# Minibinder mutations against the TGS domain of a human threonine–tRNA ligase

The surface this binder covers is a patch of beta strands bearing valine, isoleucine and leucine side chains, bordered by helix and loop segments with polar and acidic groups. It belongs to the TGS domain of human cytoplasmic threonine–tRNA ligase 2. The binder is an 86-residue miniprotein that faces the patch with two helices.

Target sequence: DTSNIITVRVADGQTVQGEVWKTTPYQVAAEISQELAESTVIAKVNGELWDLDRPLEGDSSLELLT

Starting binder sequence: NMTEDELIERINELQTAKEFGQQGIVDAPRELREAFANGPQGGETEAELAARIEELQHFLARSKRIVVLATQRKAAAQRELAIVQN

This is the structural model for those sequences.
Amino acid sequence: DTSNIITVRVADGQTVQGEVWKTTPYQVAAEISQELAESTVIAKVNGELWDLDRPLEGDSSLELLT
Amino acid sequence: NMTEDELIERINELQTAKEFGQQGIVDAPRELREAFANGPQGGETEAELAARIEELQHFLARSKRIVVLATQRKAAAQRELAIVQN
């Protein structure tokens, strides 16, 4: 059962897999690079502003405002 | 190098981010006061209450950081826009 696994799409078609209600935008950014995570001000999740420490709630398109 | 239109969009995005952080600075302390005053609610355990309080404290800290960064980067983008427009 993989129902808690989510796919997060970021820039340029890159994807990161995570866990619903646990993986945060900060963590996704850090998997790309720690510099990106540290420089990001806020995220957009499916077009909605989203705090970097707020866990994702499903498969998401993630934009990172640096 | 960013175009005039790209800089305008960036400034607007940073302003929106700043407003998000400002709202968190208003909301999180109120929610914290309510959580401390009311204790566990809706069948919430004490551990769940403590986790909720910790999440609010982190959100408040993040909200403050968002305002600082968005303000600084908006000012930088505004300076770049002035250069491009002249």
């Amino acid at each position: 059962d993989t129902s808690n696994i989510i796919t997060v799409r970021v820039a340029d078609g890159q994807t990161v897999q995570g866990e619903v209600w646990k993986t945060t935008p900060y963590q996704v950014a850090a998997e790309i690079s720690q510099e990106l995570a540290e420089s990001t001000v806020i995220a957009k999740v499916n077009g909605e502003l989203w705090d970097l420490d707020r866990p994702l709630e499903g498969d998401s398109s993630l934009e990172l405002l640096t | 190098n960013m175009t005039e239109d790209e800089l305008i969009e960036r400034i607007n995005e940073l302003q929106t981010a700043k407003e998000f952080g400002q709202q968190g600075i208003v909301d999180a302390p109120r929610e914290l006061r309510e959580a401390f005053a009311n204790g566990p609610q809706g069948g919430e355990t004490e551990a769940e209450l403590a986790a909720r309080i910790e999440e609010l404290q982190h959100f408040l800290a993040r909200s403050k950081r968002i305002v600082v960064l968005a303000t600084q980067r908006k000012a930088a983008a505004q300076r770049e826009l002035a250069i491009v427009q002249n």

All structures and binding changes described here come from computation, and none is an experimental measurement. Each design is made from, and compared with, the parent sequence, meaning the best one so far. Mutations always refer to the binder.

## Design 1: S63N

Say we engineer S63N into the binder. Gain, loss, or no real change in binding?

Prediction: No real change, so the starting binder remains the parent sequence. Ser63, on helix 2, has no lasting contact with the target, and asparagine only grazes target Asp51. Other contacts reshuffle without net benefit: binder Glu13, for example, trades packing against target Leu65 for a salt bridge with Lys44.

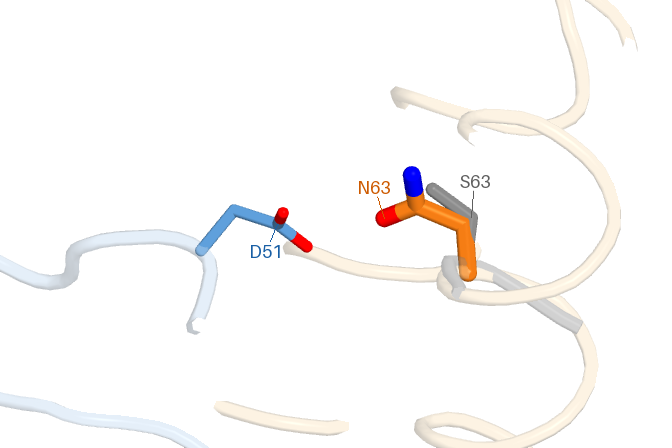
S63N near target Asp51, with the old side chain in gray, the new one in orange and the target in blue. These views use one predicted model apiece and draw its polar contacts as dashes; the discussion ignores those that don't recur across predictions.

## Design 2: F20M/R73F

Relative to the parent sequence, would F20M/R73F be expected to raise or lower binding to the target?

Prediction: Raise it slightly, most likely, and this becomes the parent sequence. On helix 1, Met20 keeps the contact with target Ile42 and exchanges Leu49 for Asp51. On helix 2, Phe73 still rests on target Val41 and Thr66 but lacks arginine's hydrogen bond to the Ser39 backbone. The binder shifts, and its Glu9 and Glu13 form salt bridges with target Lys44. This design alone cannot apportion the credit.

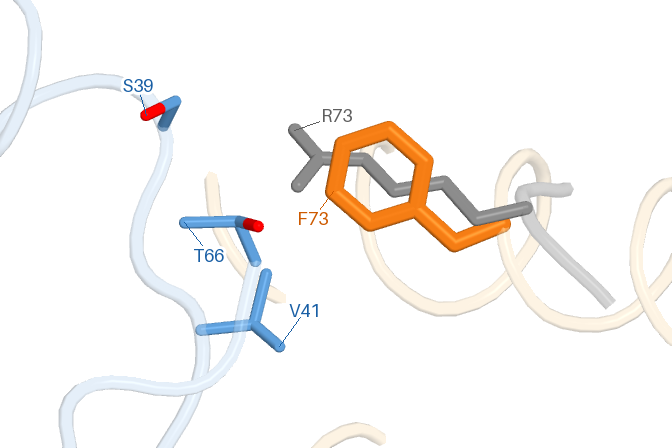
R73F with target Ser39, Val41 and Thr66.

## Design 3: M20F

Can M20F be regarded as beneficial for engagement of the target?

Prediction: No, it is strongly detrimental and is dropped. Phe20 adds target Leu49 to methionine's partners, Ile42 and Asp51. However, binder Glu13 leaves Leu49, and neither it nor Glu9 still pairs with target Lys44. In this background, flexible methionine may allow a better seating of helix 1 than the rigid ring does.

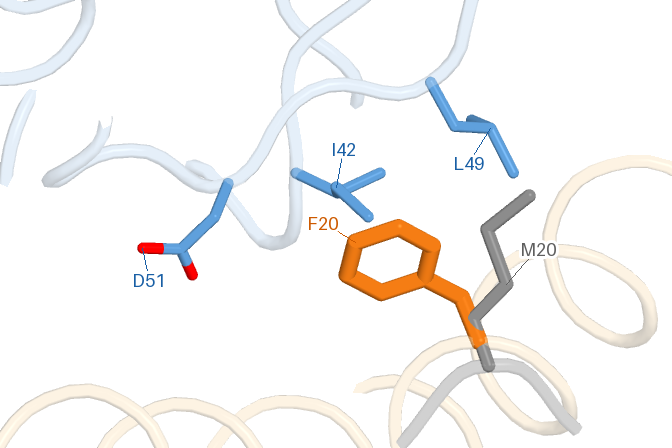
M20F with target Ile42, Leu49 and Asp51, the old binder overlaid on the new pose.

## Design 4: N12Y/M20F

Could you say whether, after N12Y/M20F, the binder attaches to the target better than before?

Prediction: No, it attaches far less well, and the parent sequence stands. Position 12, on helix 1, makes no stable target contact as either residue. Phe20 holds target Ile42 and swaps Asp51 for Leu49, while the binder moves and again loses its salt bridges to Lys44. Since M20F alone does similar harm, it is the likelier cause.

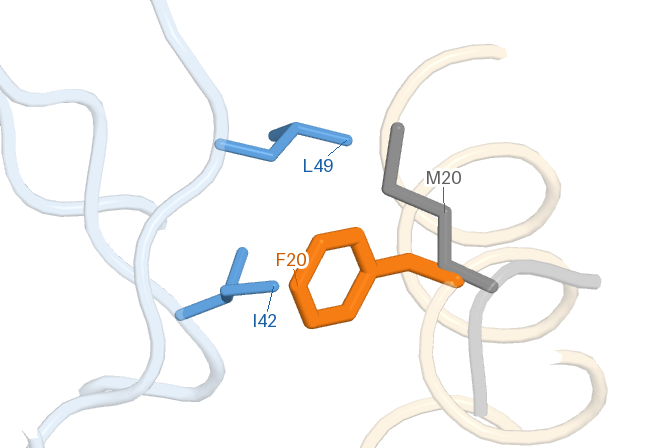
M20F with target Ile42 and Leu49, the old binder overlaid on the new pose.

## Design 5: E13V/R62F

Say we build E13V/R62F into the binder. Gain, loss, or no real change?

Prediction: A large loss, and the pair is discarded. In the parent sequence, Glu13 pairs with target Lys44 and lies against Leu49 and Leu65, while Arg62 on helix 2 pairs with target Asp53 and leans on Tyr26. The mutant cannot be placed reliably on the target. Removing complementary charges from both helices is a plausible cause, though the effects are not separated.

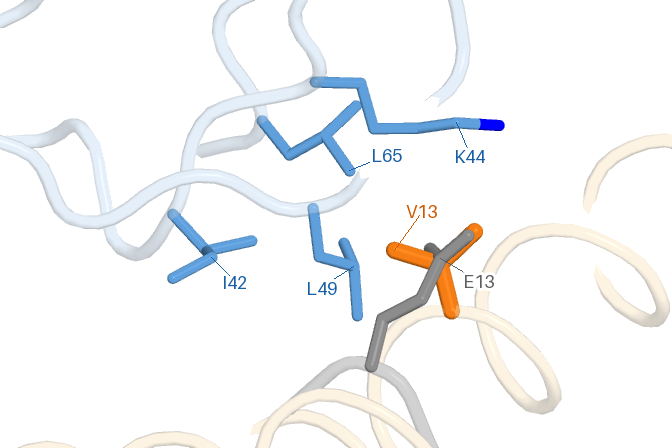
E13V with target Ile42, Lys44, Leu49 and Leu65.

## Design 6: T16V/M20F/A28Y

Compared with the parent sequence, would T16V/M20F/A28Y be expected to raise or lower binding?

Prediction: Lower it greatly, most likely, so the set is not kept. All three lie on helix 1. Thr16 sits against target Ile42 and Leu49, whereas Val16 here only brushes Leu49, and position 28 makes no regular contact before or after. Phe20 trades target Asp51 for Leu49, and the salt bridges to Lys44 vanish, as they do with M20F alone.

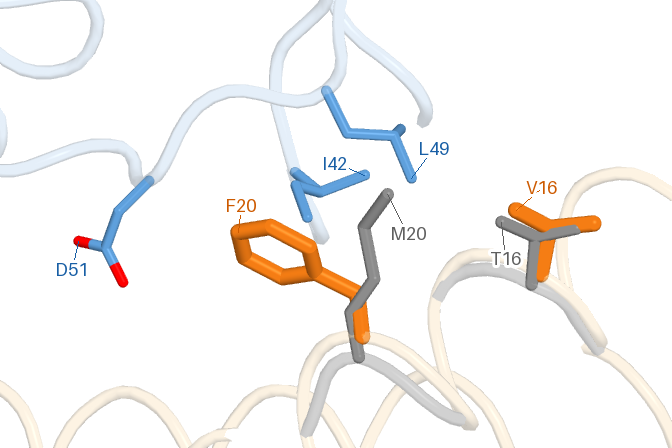
M20F and T16V with target Ile42, Leu49 and Asp51, the old binder overlaid on the new pose.

## Design 7: R62V/I66M

Can R62V/I66M be considered beneficial for engaging the target?

Prediction: No, it is highly detrimental and is set aside. No dependable bound arrangement emerges, so only the old contacts offer clues. Valine cannot reproduce the salt bridge from Arg62 to target Asp53 and is probably too short to reach Tyr26. Methionine may also fit target Val41 less well than the branched Ile66 of helix 2.

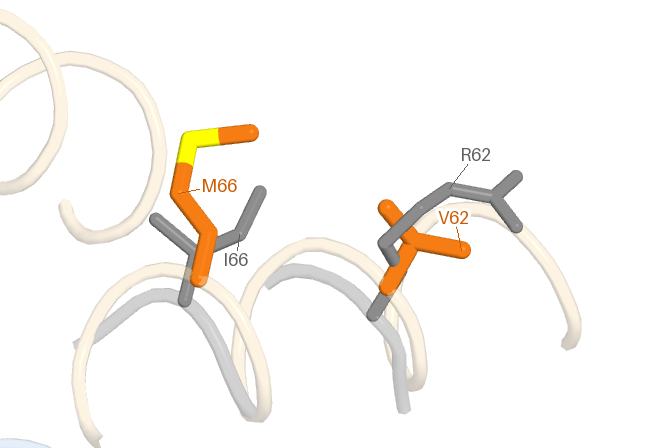
R62V and I66M, the old binder overlaid on the new pose, with no target residue near enough to draw.

## Design 8: A17I

Could you tell whether the binder attaches better after A17I?

Prediction: No, it attaches much less well, so alanine stays. Ala17, on helix 1, nestles against target Val41 and Ile42, and with isoleucine the binder's placement becomes uncertain. The likely reason is space: where a methyl group already meets the target, a bulky branched side chain could hold the helix away.

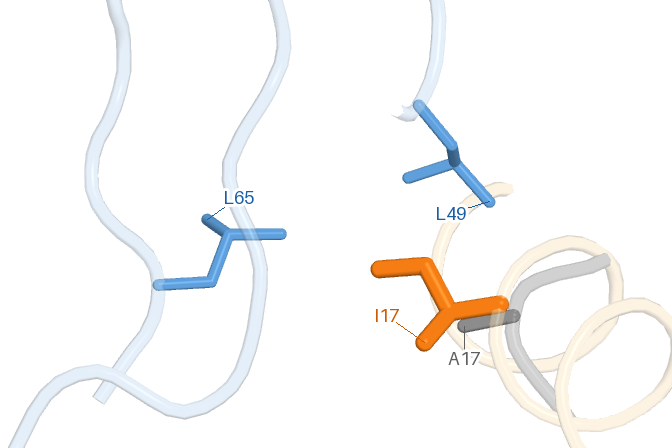
A17I with target Leu49 and Leu65, the old binder overlaid on the new pose.

## Design 9: L69T

Say we introduce L69T. Gain, loss, or no real change in binding?

Prediction: Loss, and leucine is retained. Leu69, on helix 2, covers target Ser39 and Val41, while threonine reaches only Val41. Binder Arg65 also loses its hydrogen bond to the target Glu38 backbone, although Ile66 picks up target Leu52. A shorter, more polar side chain probably covers this edge of the patch less well.

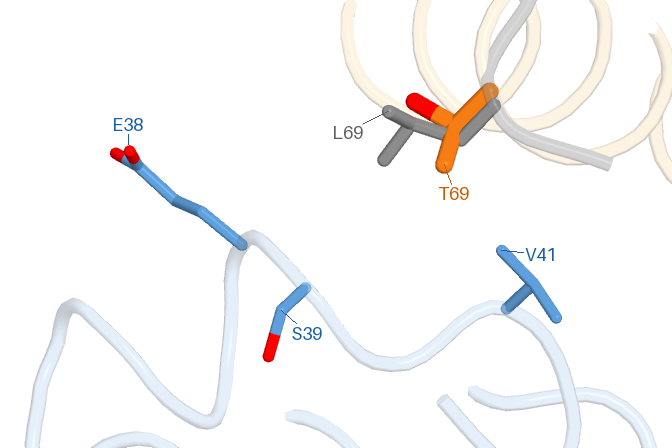
L69T with target Glu38, Ser39 and Val41.

## Design 10: T16V

Relative to the parent sequence, should T16V raise or lower binding?

Prediction: Raise it, most likely, and Val16 joins the parent sequence. Valine meets the same target residues as threonine, Ile42 and Leu49, but carries a methyl in place of the hydroxyl, which presumably suits these nonpolar neighbours. The gain comes even though binder Arg65 loses its hydrogen bond to target Glu38. A useful mutation can thus go unnoticed in a combination such as design 6.

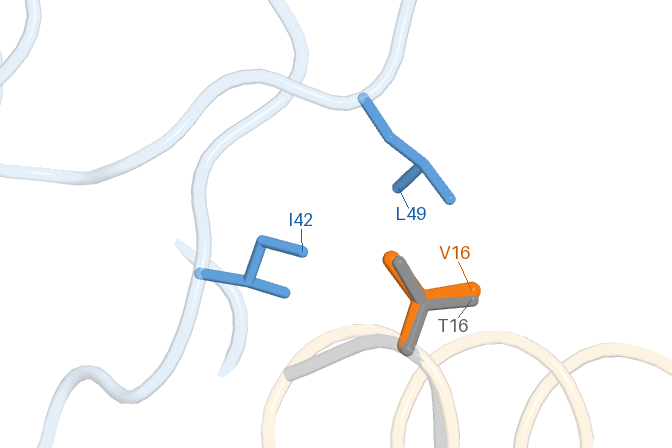
T16V with target Ile42 and Leu49.

## Design 11: M20Y/I66W

Can M20Y/I66W be regarded as helpful for engagement of the target?

Prediction: No, it is severely detrimental, and neither mutation is kept. Met20 lies against target Ile42 and Asp51, and Ile66 against target Val41 and Leu52. With large aromatics at both positions, the binder has no convincing docked position. Crowding is a reasonable guess, but either mutation could be responsible.

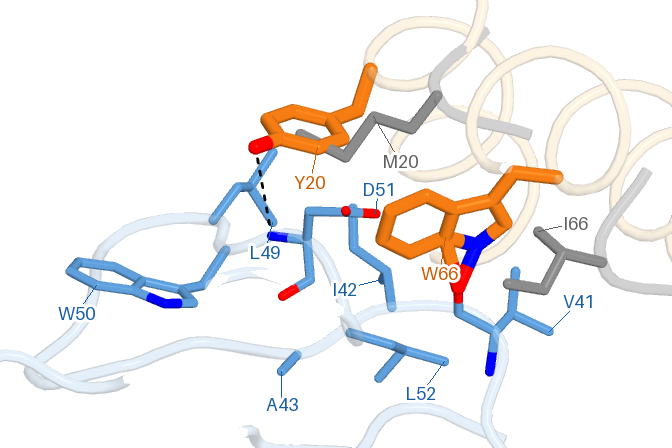
I66W and M20Y among target residues including Val41, Ile42, Asp51 and Leu52.

## Design 12: R10N/F73R

Could you say whether R10N/F73R makes the binder attach better than before?

Prediction: No, about as before, and the parent sequence is unchanged. On helix 1, Asn10 gives up arginine's hydrogen bond to the target Thr66 backbone. Arg73 keeps contact with target Thr66, loses Val41 and restores the hydrogen bond to the Ser39 backbone. These gains and losses may roughly cancel.

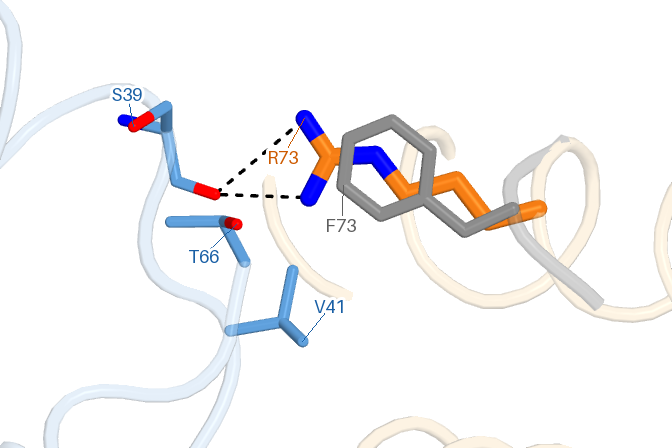
F73R with target Ser39, Val41 and Thr66.

## Design 13: R10Y/L69A/F73I

Say we engineer R10Y/L69A/F73I into the binder. Gain, loss, or no real change?

Prediction: A large loss, so the set is dropped. Tyr10 preserves the hydrogen bond to the target Thr66 backbone. Helix 2, however, loses close packing: Ala69 leaves target Ser39 and hardly reaches Val41, and Ile73 only skims Val41 and Thr66. The smaller side chains are the probable cause, though none of these mutations is tested alone.

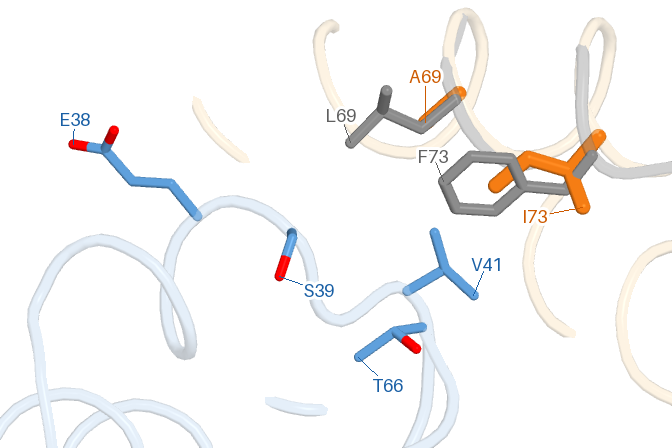
F73I and L69A with target Glu38, Ser39, Val41 and Thr66.

## Design 14: N12Y/F59R/F73Y

Against the parent sequence, would N12Y/F59R/F73Y be expected to raise or lower binding?

Prediction: Raise it, most likely, and all three are carried forward. Tyr73 keeps a ring against target Val41 and Thr66 and adds a hydrogen bond to the Ser39 backbone. Arg59, on helix 2, contacts target Asp53 as phenylalanine does, but brings a complementary charge. Tyr12 makes a glancing contact with target Leu49 that asparagine lacks. Each could contribute, and the gain belongs to the set.

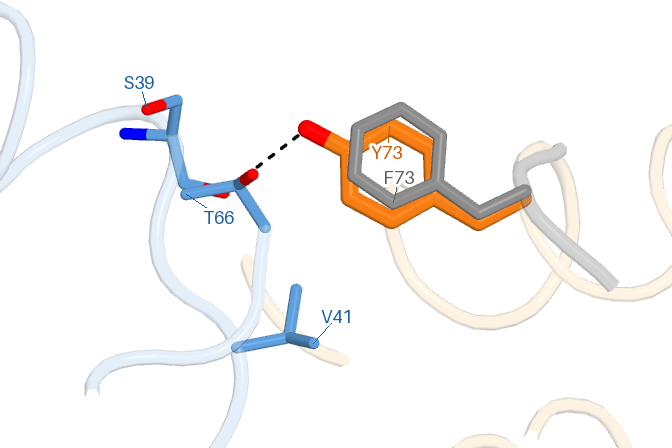
F73Y with target Ser39, Val41 and Thr66.

## Design 15: M2L/A28Y

Can M2L/A28Y be counted as beneficial for engaging the target?

Prediction: No, it is very detrimental and is discarded. Neither Met2, in a loop near the binder's N terminus, nor Ala28 has a persistent target contact, yet the mutant yields no trustworthy complex. The contacts do not explain this result.

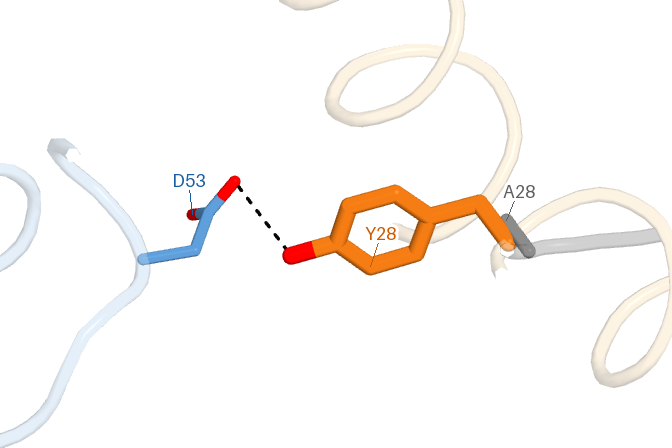
A28Y with target Asp53.

## Design 16: E13W

Could you tell whether, after E13W, the binder attaches better?

Prediction: No, it attaches slightly less well, so glutamate stays. Trp13 retains target Leu65 but gives up Leu49 and the salt bridge with Lys44. On the other helix, binder Leu69 and Tyr73 lose their contacts with target Ser39, suggesting that the large ring disturbs the fit a little.

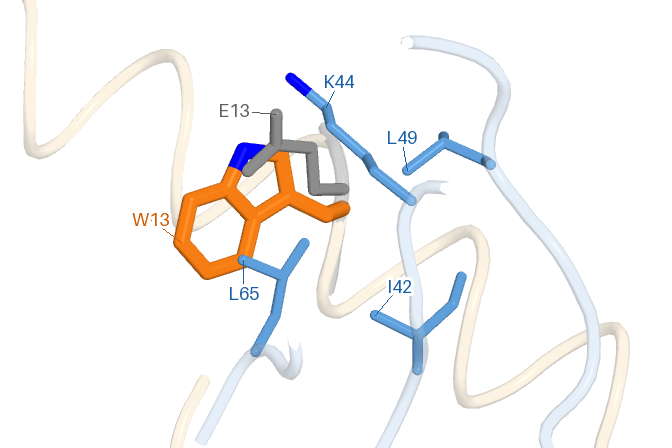
E13W with target Ile42, Lys44, Leu49 and Leu65.

## Design 17: K18I/M20F

Say we put K18I/M20F into the binder. Gain, loss, or no real change in binding?

Prediction: A slight gain, making this the parent sequence. Position 18, on helix 1, has no settled target contact as either residue. Phe20 adds target Leu49 to methionine's contacts with Ile42, Trp50 and Asp51, and binder Tyr12 now rests fully on Leu49. Unlike in designs 3, 4 and 6, the salt bridges to target Lys44 survive. Ile18, the mutations inherited since then, or both may help accommodate the ring.

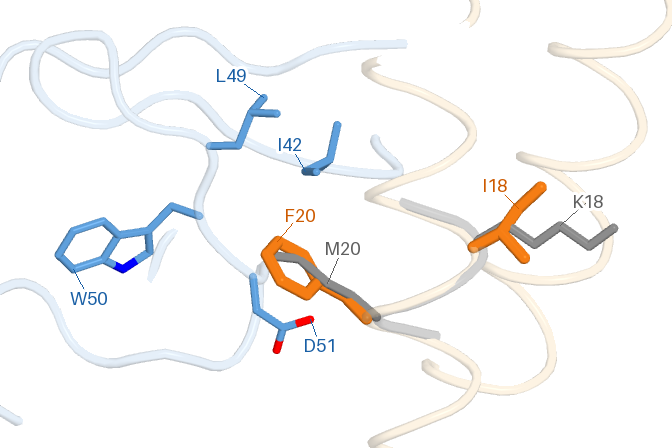
M20F and K18I with target Ile42, Leu49, Trp50 and Asp51.

## Design 18: E13I

Relative to the parent sequence, would E13I raise or lower binding?

Prediction: Neither; it would likely leave binding about the same, and it is not adopted. Ile13 loses the salt bridge with target Lys44 but keeps Leu49 and Leu65. Some contacts elsewhere also lapse, including the hydrogen bond from binder Tyr73 to target Ser39. Nonpolar packing may compensate, so the charge at position 13 appears dispensable here.

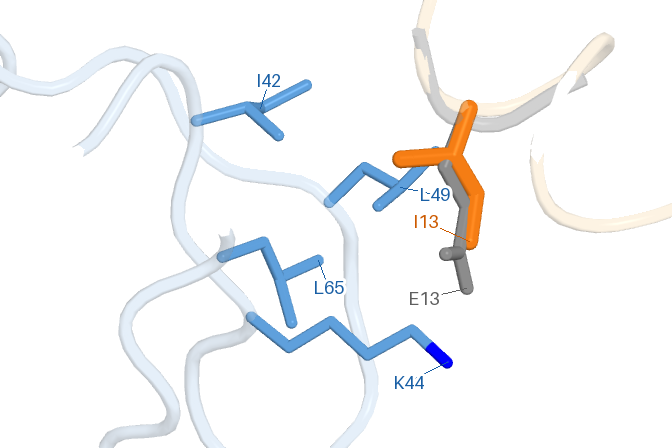
E13I with target Ile42, Lys44, Leu49 and Leu65.

## The best design: N12Y/T16V/K18I/F59R/R73Y

Design 17 is the best overall. It differs from the start by these five mutations, is predicted to bind far better, and has a confidently modelled interface.

Its sequence: NMTEDELIERIYELQVAIEFGQQGIVDAPRELREAFANGPQGGETEAELAARIEELQHRLARSKRIVVLATQYKAAAQRELAIVQN

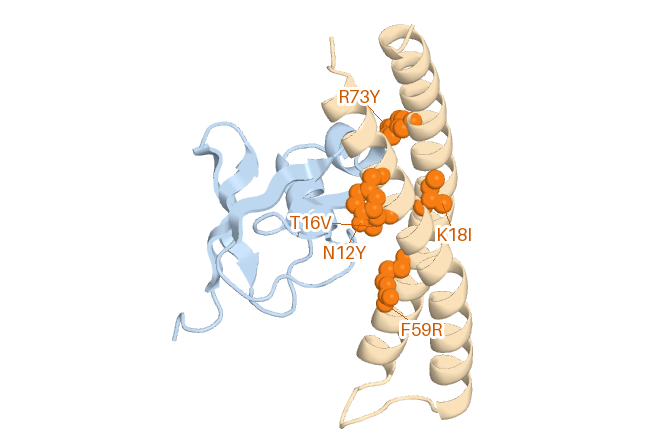
The whole final complex, with the target in pale blue, the binder in pale orange and side chains that differ from the start as orange spheres.

## What does this target want from a binder?

The predictions favor closely fitted nonpolar side chains over target Val41, Ile42 and Leu49: valine at binder position 16, a small alanine at 17, isoleucine at 66 and leucine at 69. Position 20 takes methionine or phenylalanine, depending strongly on the rest of the sequence. Position 73 favors a large side chain, with tyrosine offering both packing and a hydrogen bond to target Ser39.

Around this core, the favored designs largely complement the target's charges. Binder Glu9 and Glu13 face target Lys44, although isoleucine serves about as well at 13, and binder Arg59 and Arg62 face target Asp53.

The predictions argue against bulk at 17, shorter side chains at 69 (alone or together with 73), tyrosine at 20 paired with tryptophan at 66, and the combinations that remove Arg62. They also caution against assuming that positions with no target contact, such as 2 and 28, can be changed freely.